# Reading a nanobody's interface with ClpS

The surface this nanobody covers on ClpS, the bacterial ATP-dependent Clp protease adapter protein, is helical and mixes aromatic and aliphatic side chains with charged and polar ones. All structures and binding effects described here come from computation, not from measurement.

Target sequence: MSIKDLTIEKTKTRLKEPKKYKVVMYNDDFTPMDFVVYILVNIFRKKHDDATNIMMKVHKEGSAVVGTYSYDIAVTKVEKANFLAKEEGFPFKIKVQEA

Starting nanobody sequence: QVQLQESGGGLVAAGGSLRLSCAASGNITNFSKMGWYRQAPGKERELVASISDFGSTYYADSVKGRFTISRDNAKNTVYLAMASLKPEDTAVYYCAAVLDLTVPVSNIRPSDVDYWGQGTQVTVSS

Predicted complex (target, then binder):
């Protein structure tokens, strides 16, 4: 077995690591702050204090990263959040991006 | 463990009113949806009204304009105000609570319900 073969084996092993995706929440003037905290606590499993801090960052800075997840988890959480926002008629925006 | 306790059922003359209450107790979590089902003798259990945690509502066509669902999250209680009652409203009324955030308020199936109350009888006499 050559040194090249060992290097290829190590490279293949590292390439199996899953990509991570960030979830980004965006500010708007109409979505209630308590709805934002509700989403962060109940879908993204944030402690209430952390959810409040993220909500305030979204309000102040226009957007904030909510968390980083595998693709399937990020999409599932974002789909749930968007479903709830549509149900309540809020213009809430949250998206998956490559980390 | 969560328990749902209905109250406010009874006998009422047609055209009358009743107010049902459903209080949740136990190890309470945030319910995504709460609602009222009813089942008349020989009929399937049907969704009457439902409400989301943020106040979006659904009503069956047969009760629109006569029934009003409301929710007091501080008391973990859902209400059904029933007015202009008709004999066909006679049924056992069941409180229901749903944990799954993705169940739409307008389409809660019995299989989606995580907790049921024991039911309260409403009888509307002619």

Residues are numbered sequentially along each chain, not by an antibody scheme. Each step makes a change to the parent sequence, meaning the best design so far, and is judged against it.

## 1. L101D

Once L101D is made, the binder is predicted to grip the target far more loosely than the parent sequence does. In the parent, L101 of CDR3 rests against the target's I43 and L84, while the aspartate variant yields no reliable bound structure. A likely reason is that a carboxylate gives up water at great cost, and these hydrocarbon side chains offer nothing in return. Leucine stays.

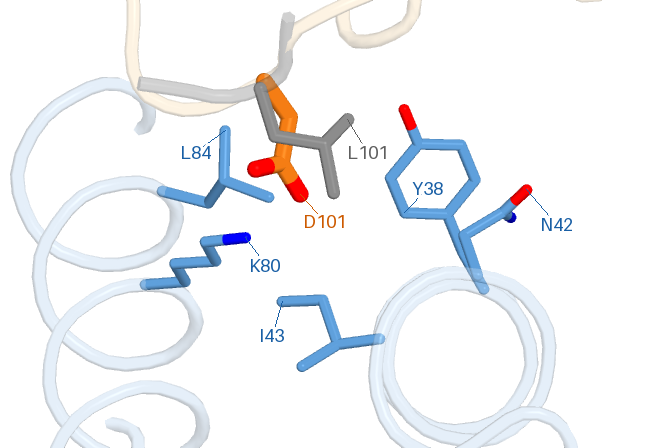
L101D, with the variant laid onto the earlier pose, shows the old side chain in gray, the new one in orange, and target residues including I43 and L84 in blue. Dashes in these pictures mark polar contacts in a single prediction; a bond that most other predictions lack is treated as absent in the text.

## 2. K33N

As a result of K33N, predicted affinity falls sharply. K33 in CDR1 forms a salt bridge with the target's E87, and with asparagine there the binder cannot be placed with confidence. Asparagine is shorter and neutral, so it presumably supplies neither the reach nor the charge that suits the glutamate. The lysine is retained.

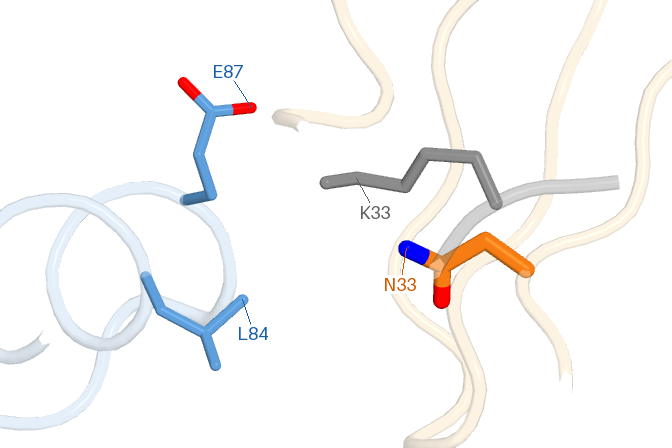
K33N is shown with the target's L84 and E87.

## 3. S56Y

In the presence of S56Y, modelled binding appears greatly diminished. S56 in CDR2 hydrogen-bonds to the backbone of the target's E87 and to E88, whereas the variant has no trustworthy binding arrangement. Tyrosine also carries a hydroxyl, but at the far end of a bulky ring, where it probably cannot serve the same partners. The change is dropped.

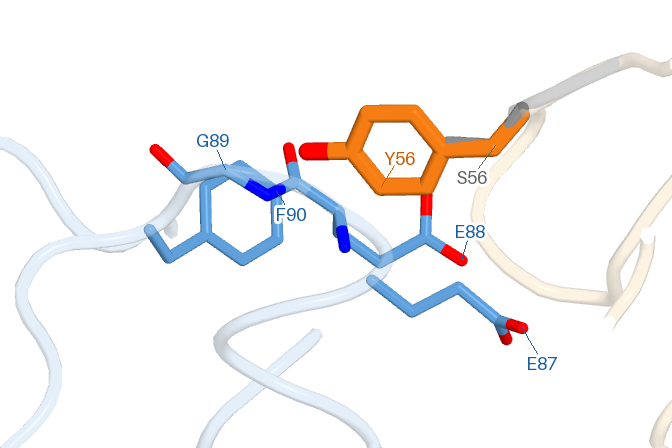
S56Y, with the variant laid onto the earlier pose, is shown beside the target's E87, E88, G89 and F90.

## 4. S56Q

The S56Q variant is predicted to underperform the parent sequence by a wide margin. Glutamine is flexible and can form hydrogen bonds, yet the serine's links to the target's E87 and E88 again give way to an uncertain complex. Together with the tyrosine result, this suggests that the position needs a short side chain, with its polar group close to the backbone. Serine remains.

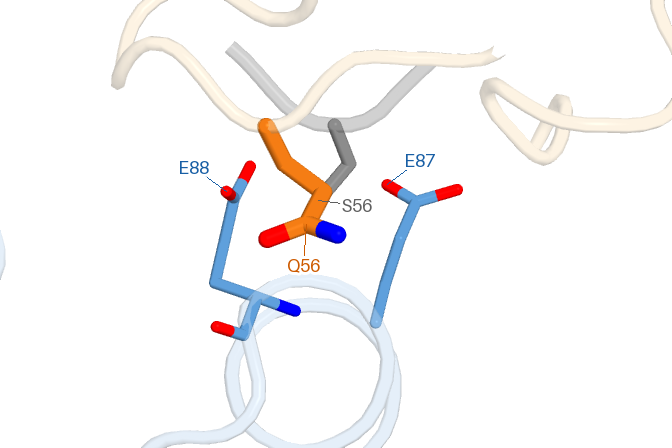
S56Q is shown next to the target's E87 and E88.

## 5. S52T

S52T probably leaves the binder holding the target more tightly, according to the prediction. S52 in CDR2 hydrogen-bonds to the target's E88. Threonine keeps that bond and also packs against E87 and E88. Its extra methyl group seems to fill a little space without sacrificing the hydroxyl, a reminder that even glutamates offer carbon atoms to pack against. S52T joins the parent sequence.

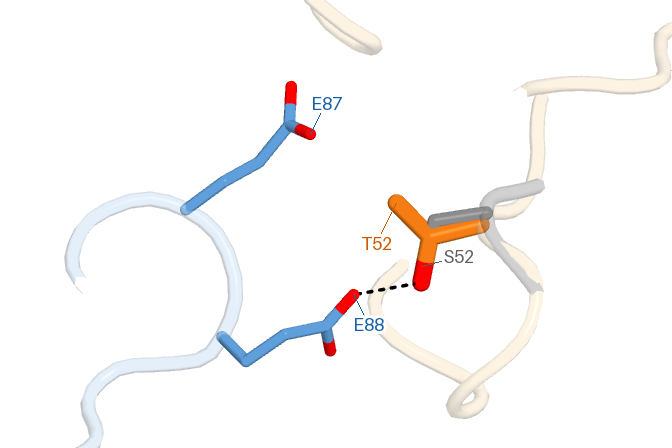
S52T is shown with the target's E87 and E88.

## 6. T102L

Once T102L is made, the binder is expected to hold the target about as tightly as the parent does. T102 in CDR3 lies against the target's K80, and leucine reaches both K80 and F83. The added hydrophobic contact brings no clear gain, so touching more of the target is not enough in itself. The parent keeps threonine.

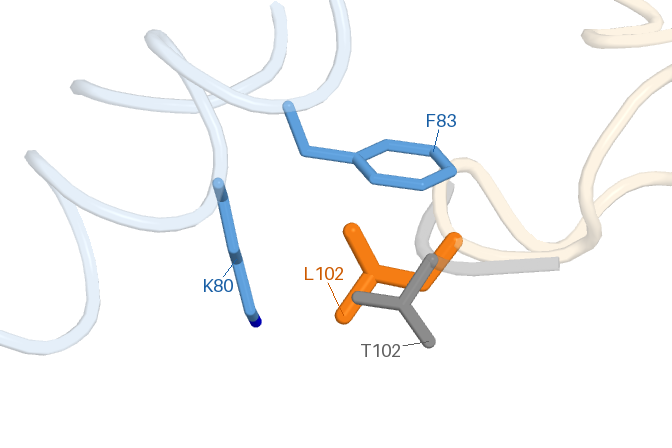
T102L is shown beside the target's K80 and F83.

## 7. P104F

With P104F, computed affinity decreases steeply. P104 in CDR3 packs against the target's F83, and so does the new phenylalanine, so the contacts alone do not explain the loss. The larger ring may be hard to accommodate, or the loop may miss proline's rigidity. The change is not kept.

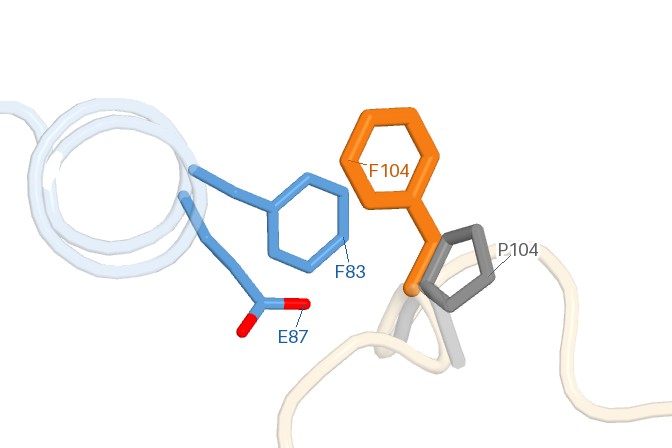
P104F is shown with the target's F83 and E87.

## 8. V103P

When V103P is present, predicted binding appears diminished. V103 in CDR3 only grazes the target's F83 and E87, and proline grazes just E87. So small a difference in contact hardly accounts for the result. Proline restricts the backbone and removes an amide hydrogen, which could disturb the neighboring residues that do meet the target. Valine stays.

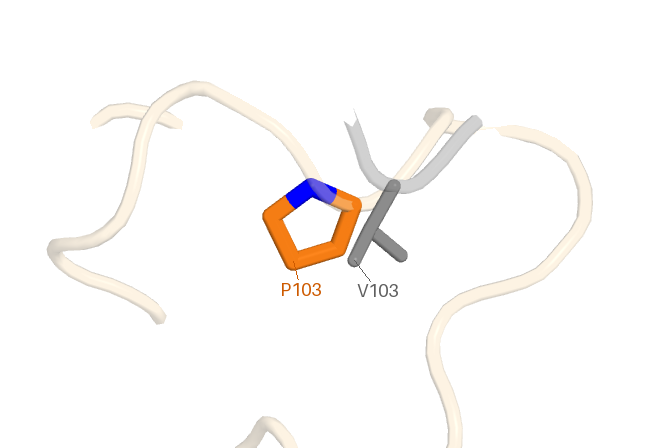
V103P is shown with no target residue close enough to be drawn.

## 9. N30F

The N30F variant roughly matches the parent sequence in predicted binding. N30 in CDR1 hydrogen-bonds to the target's N42, while phenylalanine leans on the target's Y38 instead. Either the aromatic contact makes up for the polar one, or neither contributes much. The parent is unchanged.

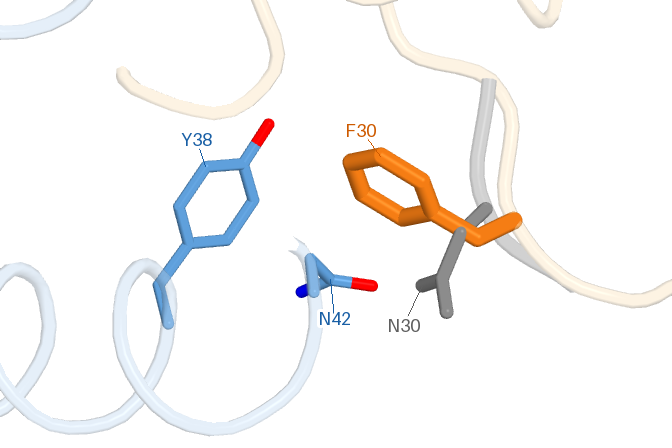
N30F is shown near the target's Y38 and N42.

## 10. D53R

D53R is predicted to leave the binder attached more tightly. In the current parent, D53 of CDR2 both hydrogen-bonds to and packs against the target's Y38. Arginine keeps the packing but loses the hydrogen bond, so no new partner explains the gain.

Arginine's long chain and flat guanidinium group may lie well against an aromatic ring. Reversing the charge may also suit a surface that carries D34, E87 and E88, although no new salt bridge appears. D53R is carried forward alongside S52T.

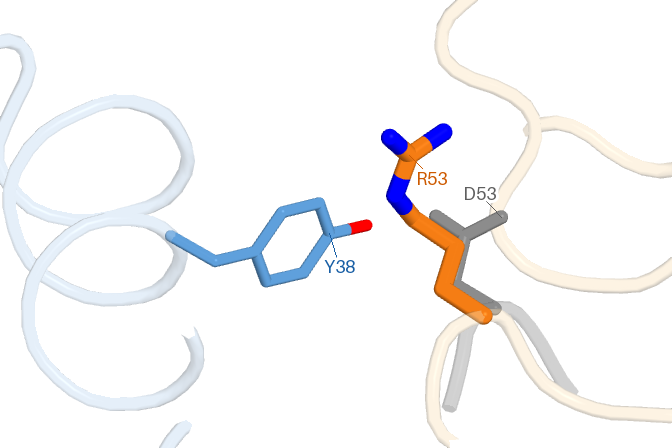
D53R is shown with the target's Y38.

## 11. N30T

Once N30T is made, the modelled grip on the target is about the same as the parent's. In the updated parent, the binder's N30 only brushes the target's Y38 and N42, and threonine makes no lasting contact at all. Since phenylalanine is also tolerated, this position probably contributes little. Asparagine is left in place.

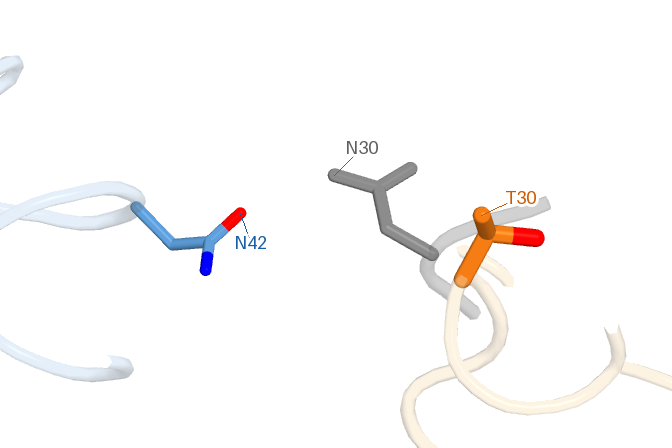
N30T is shown with the target's N42.

## 12. T102D

Following T102D, predicted affinity holds. The binder's threonine packs against the target's K80, and aspartate forms a salt bridge with that lysine instead. The attraction may be offset by the cost of stripping water from both charges. With threonine, leucine and aspartate all performing similarly, the position looks permissive, and the parent keeps T102.

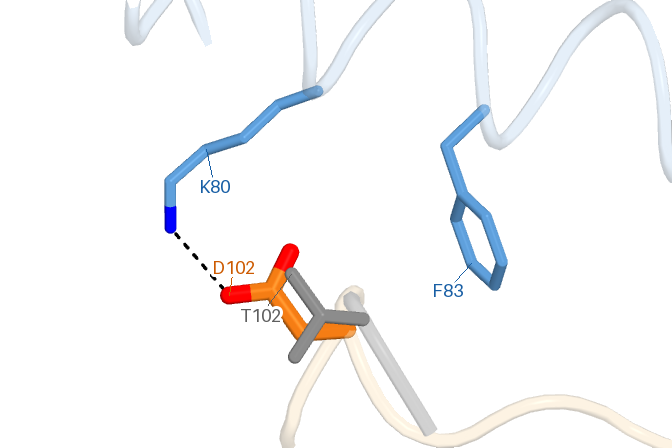
T102D is shown beside the target's K80 and F83.

## 13. T29V

In the presence of T29V, computed binding appears unaffected. Neither threonine nor valine at this CDR1 position stays in contact with the target. Exchanging a hydroxyl for a methyl group preserves the side chain's shape and evidently matters little here. The change is not adopted.

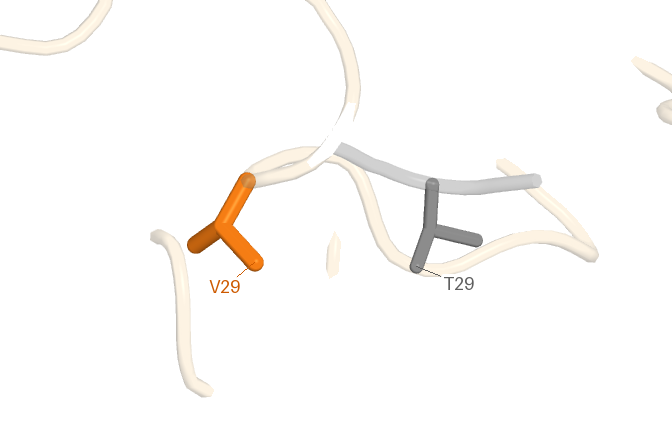
T29V is shown with the old binder laid onto the new pose and no target residue close enough to be drawn.

## 14. P104S

The P104S variant is predicted to be on a par with the parent sequence. Serine sits against the target's F83, as the binder's proline does. This helps interpret step 7: if flexible serine is acceptable, proline's rigidity is unlikely to be essential, and bulk becomes the better explanation for phenylalanine's result. Proline stays, since serine offers no clear advantage.

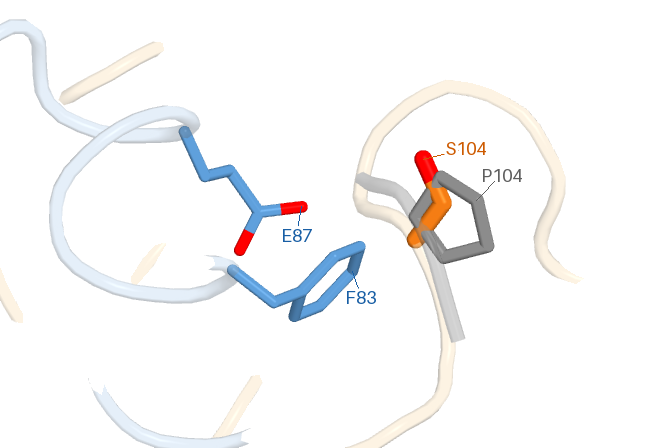
P104S is shown with the target's F83 and E87.

## 15. L101A

L101A probably leaves the binder attached less tightly, as modelled. In the current parent, L101 packs against the target's Y38, I43 and L84, but alanine retains only Y38. Shortening the side chain apparently leaves the hydrophobic patch unfilled. The loss is milder than with aspartate in step 1, consistent with missing packing costing less than missing packing plus a misplaced charge. Leucine is kept.

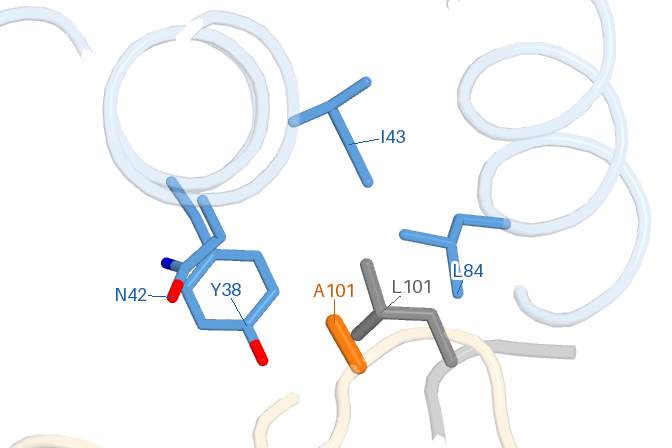
L101A is shown among the target's Y38, N42, I43 and L84.

## 16. F54L

Once F54L is made, the binder is expected to grip the target much more loosely than the parent does. F54 in CDR2 nestles among the target's D34, F35, Y38 and E88, and the leucine variant settles into no dependable complex. Leucine is hydrophobic too, so the site seems to need the size or flat aromatic face of phenylalanine. F54 remains.

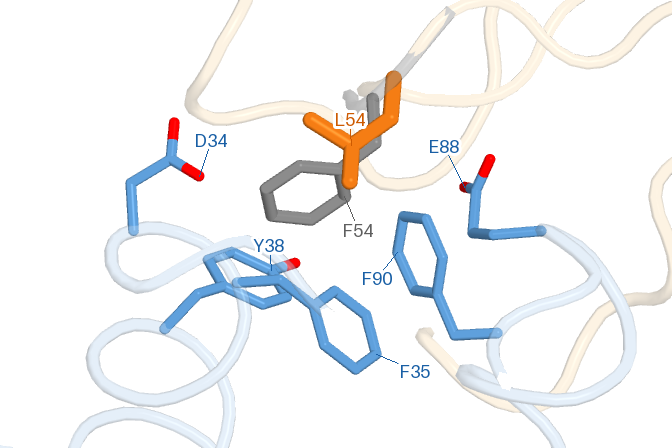
F54L is shown with the target's D34, F35, Y38, E88 and F90.

## The resulting design

The best design carries S52T+D53R, both in CDR2. It is predicted to bind far better than the starting nanobody, although confidence in its modelled interface is only moderate.

Final nanobody sequence: QVQLQESGGGLVAAGGSLRLSCAASGNITNFSKMGWYRQAPGKERELVASITRFGSTYYADSVKGRFTISRDNAKNTVYLAMASLKPEDTAVYYCAAVLDLTVPVSNIRPSDVDYWGQGTQVTVSS

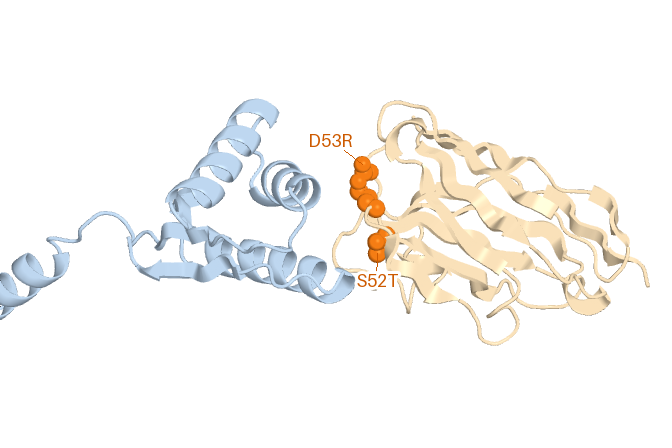
The whole final complex shows the target in pale blue, the binder in pale orange, and the side chains that differ from the start as orange spheres.

## What ClpS wants from a binder

The predictions favor well-fitted hydrophobic side chains at binder positions 54 and 101: an aromatic ring among the target's D34, F35, Y38 and E88, and a leucine-sized group against Y38, I43 and L84. Around the target's E87 and E88, they favor a positive lysine at binder position 33, a small serine at 56, and threonine over serine at 52. Arginine is preferred to aspartate at 53, beside the target's Y38. The backbone of the binder's V105 also hydrogen-bonds to E87, though that position is untested.

Binder positions 29, 30 and 102 accept the alternatives tried without predicted gain, and 104 accepts a compact proline or serine. The predictions argue against long or bulky side chains at 56, a large aromatic ring at 104, proline at 103, losing the lysine at 33, trading the ring at 54 for leucine, and shrinking 101 or making it acidic.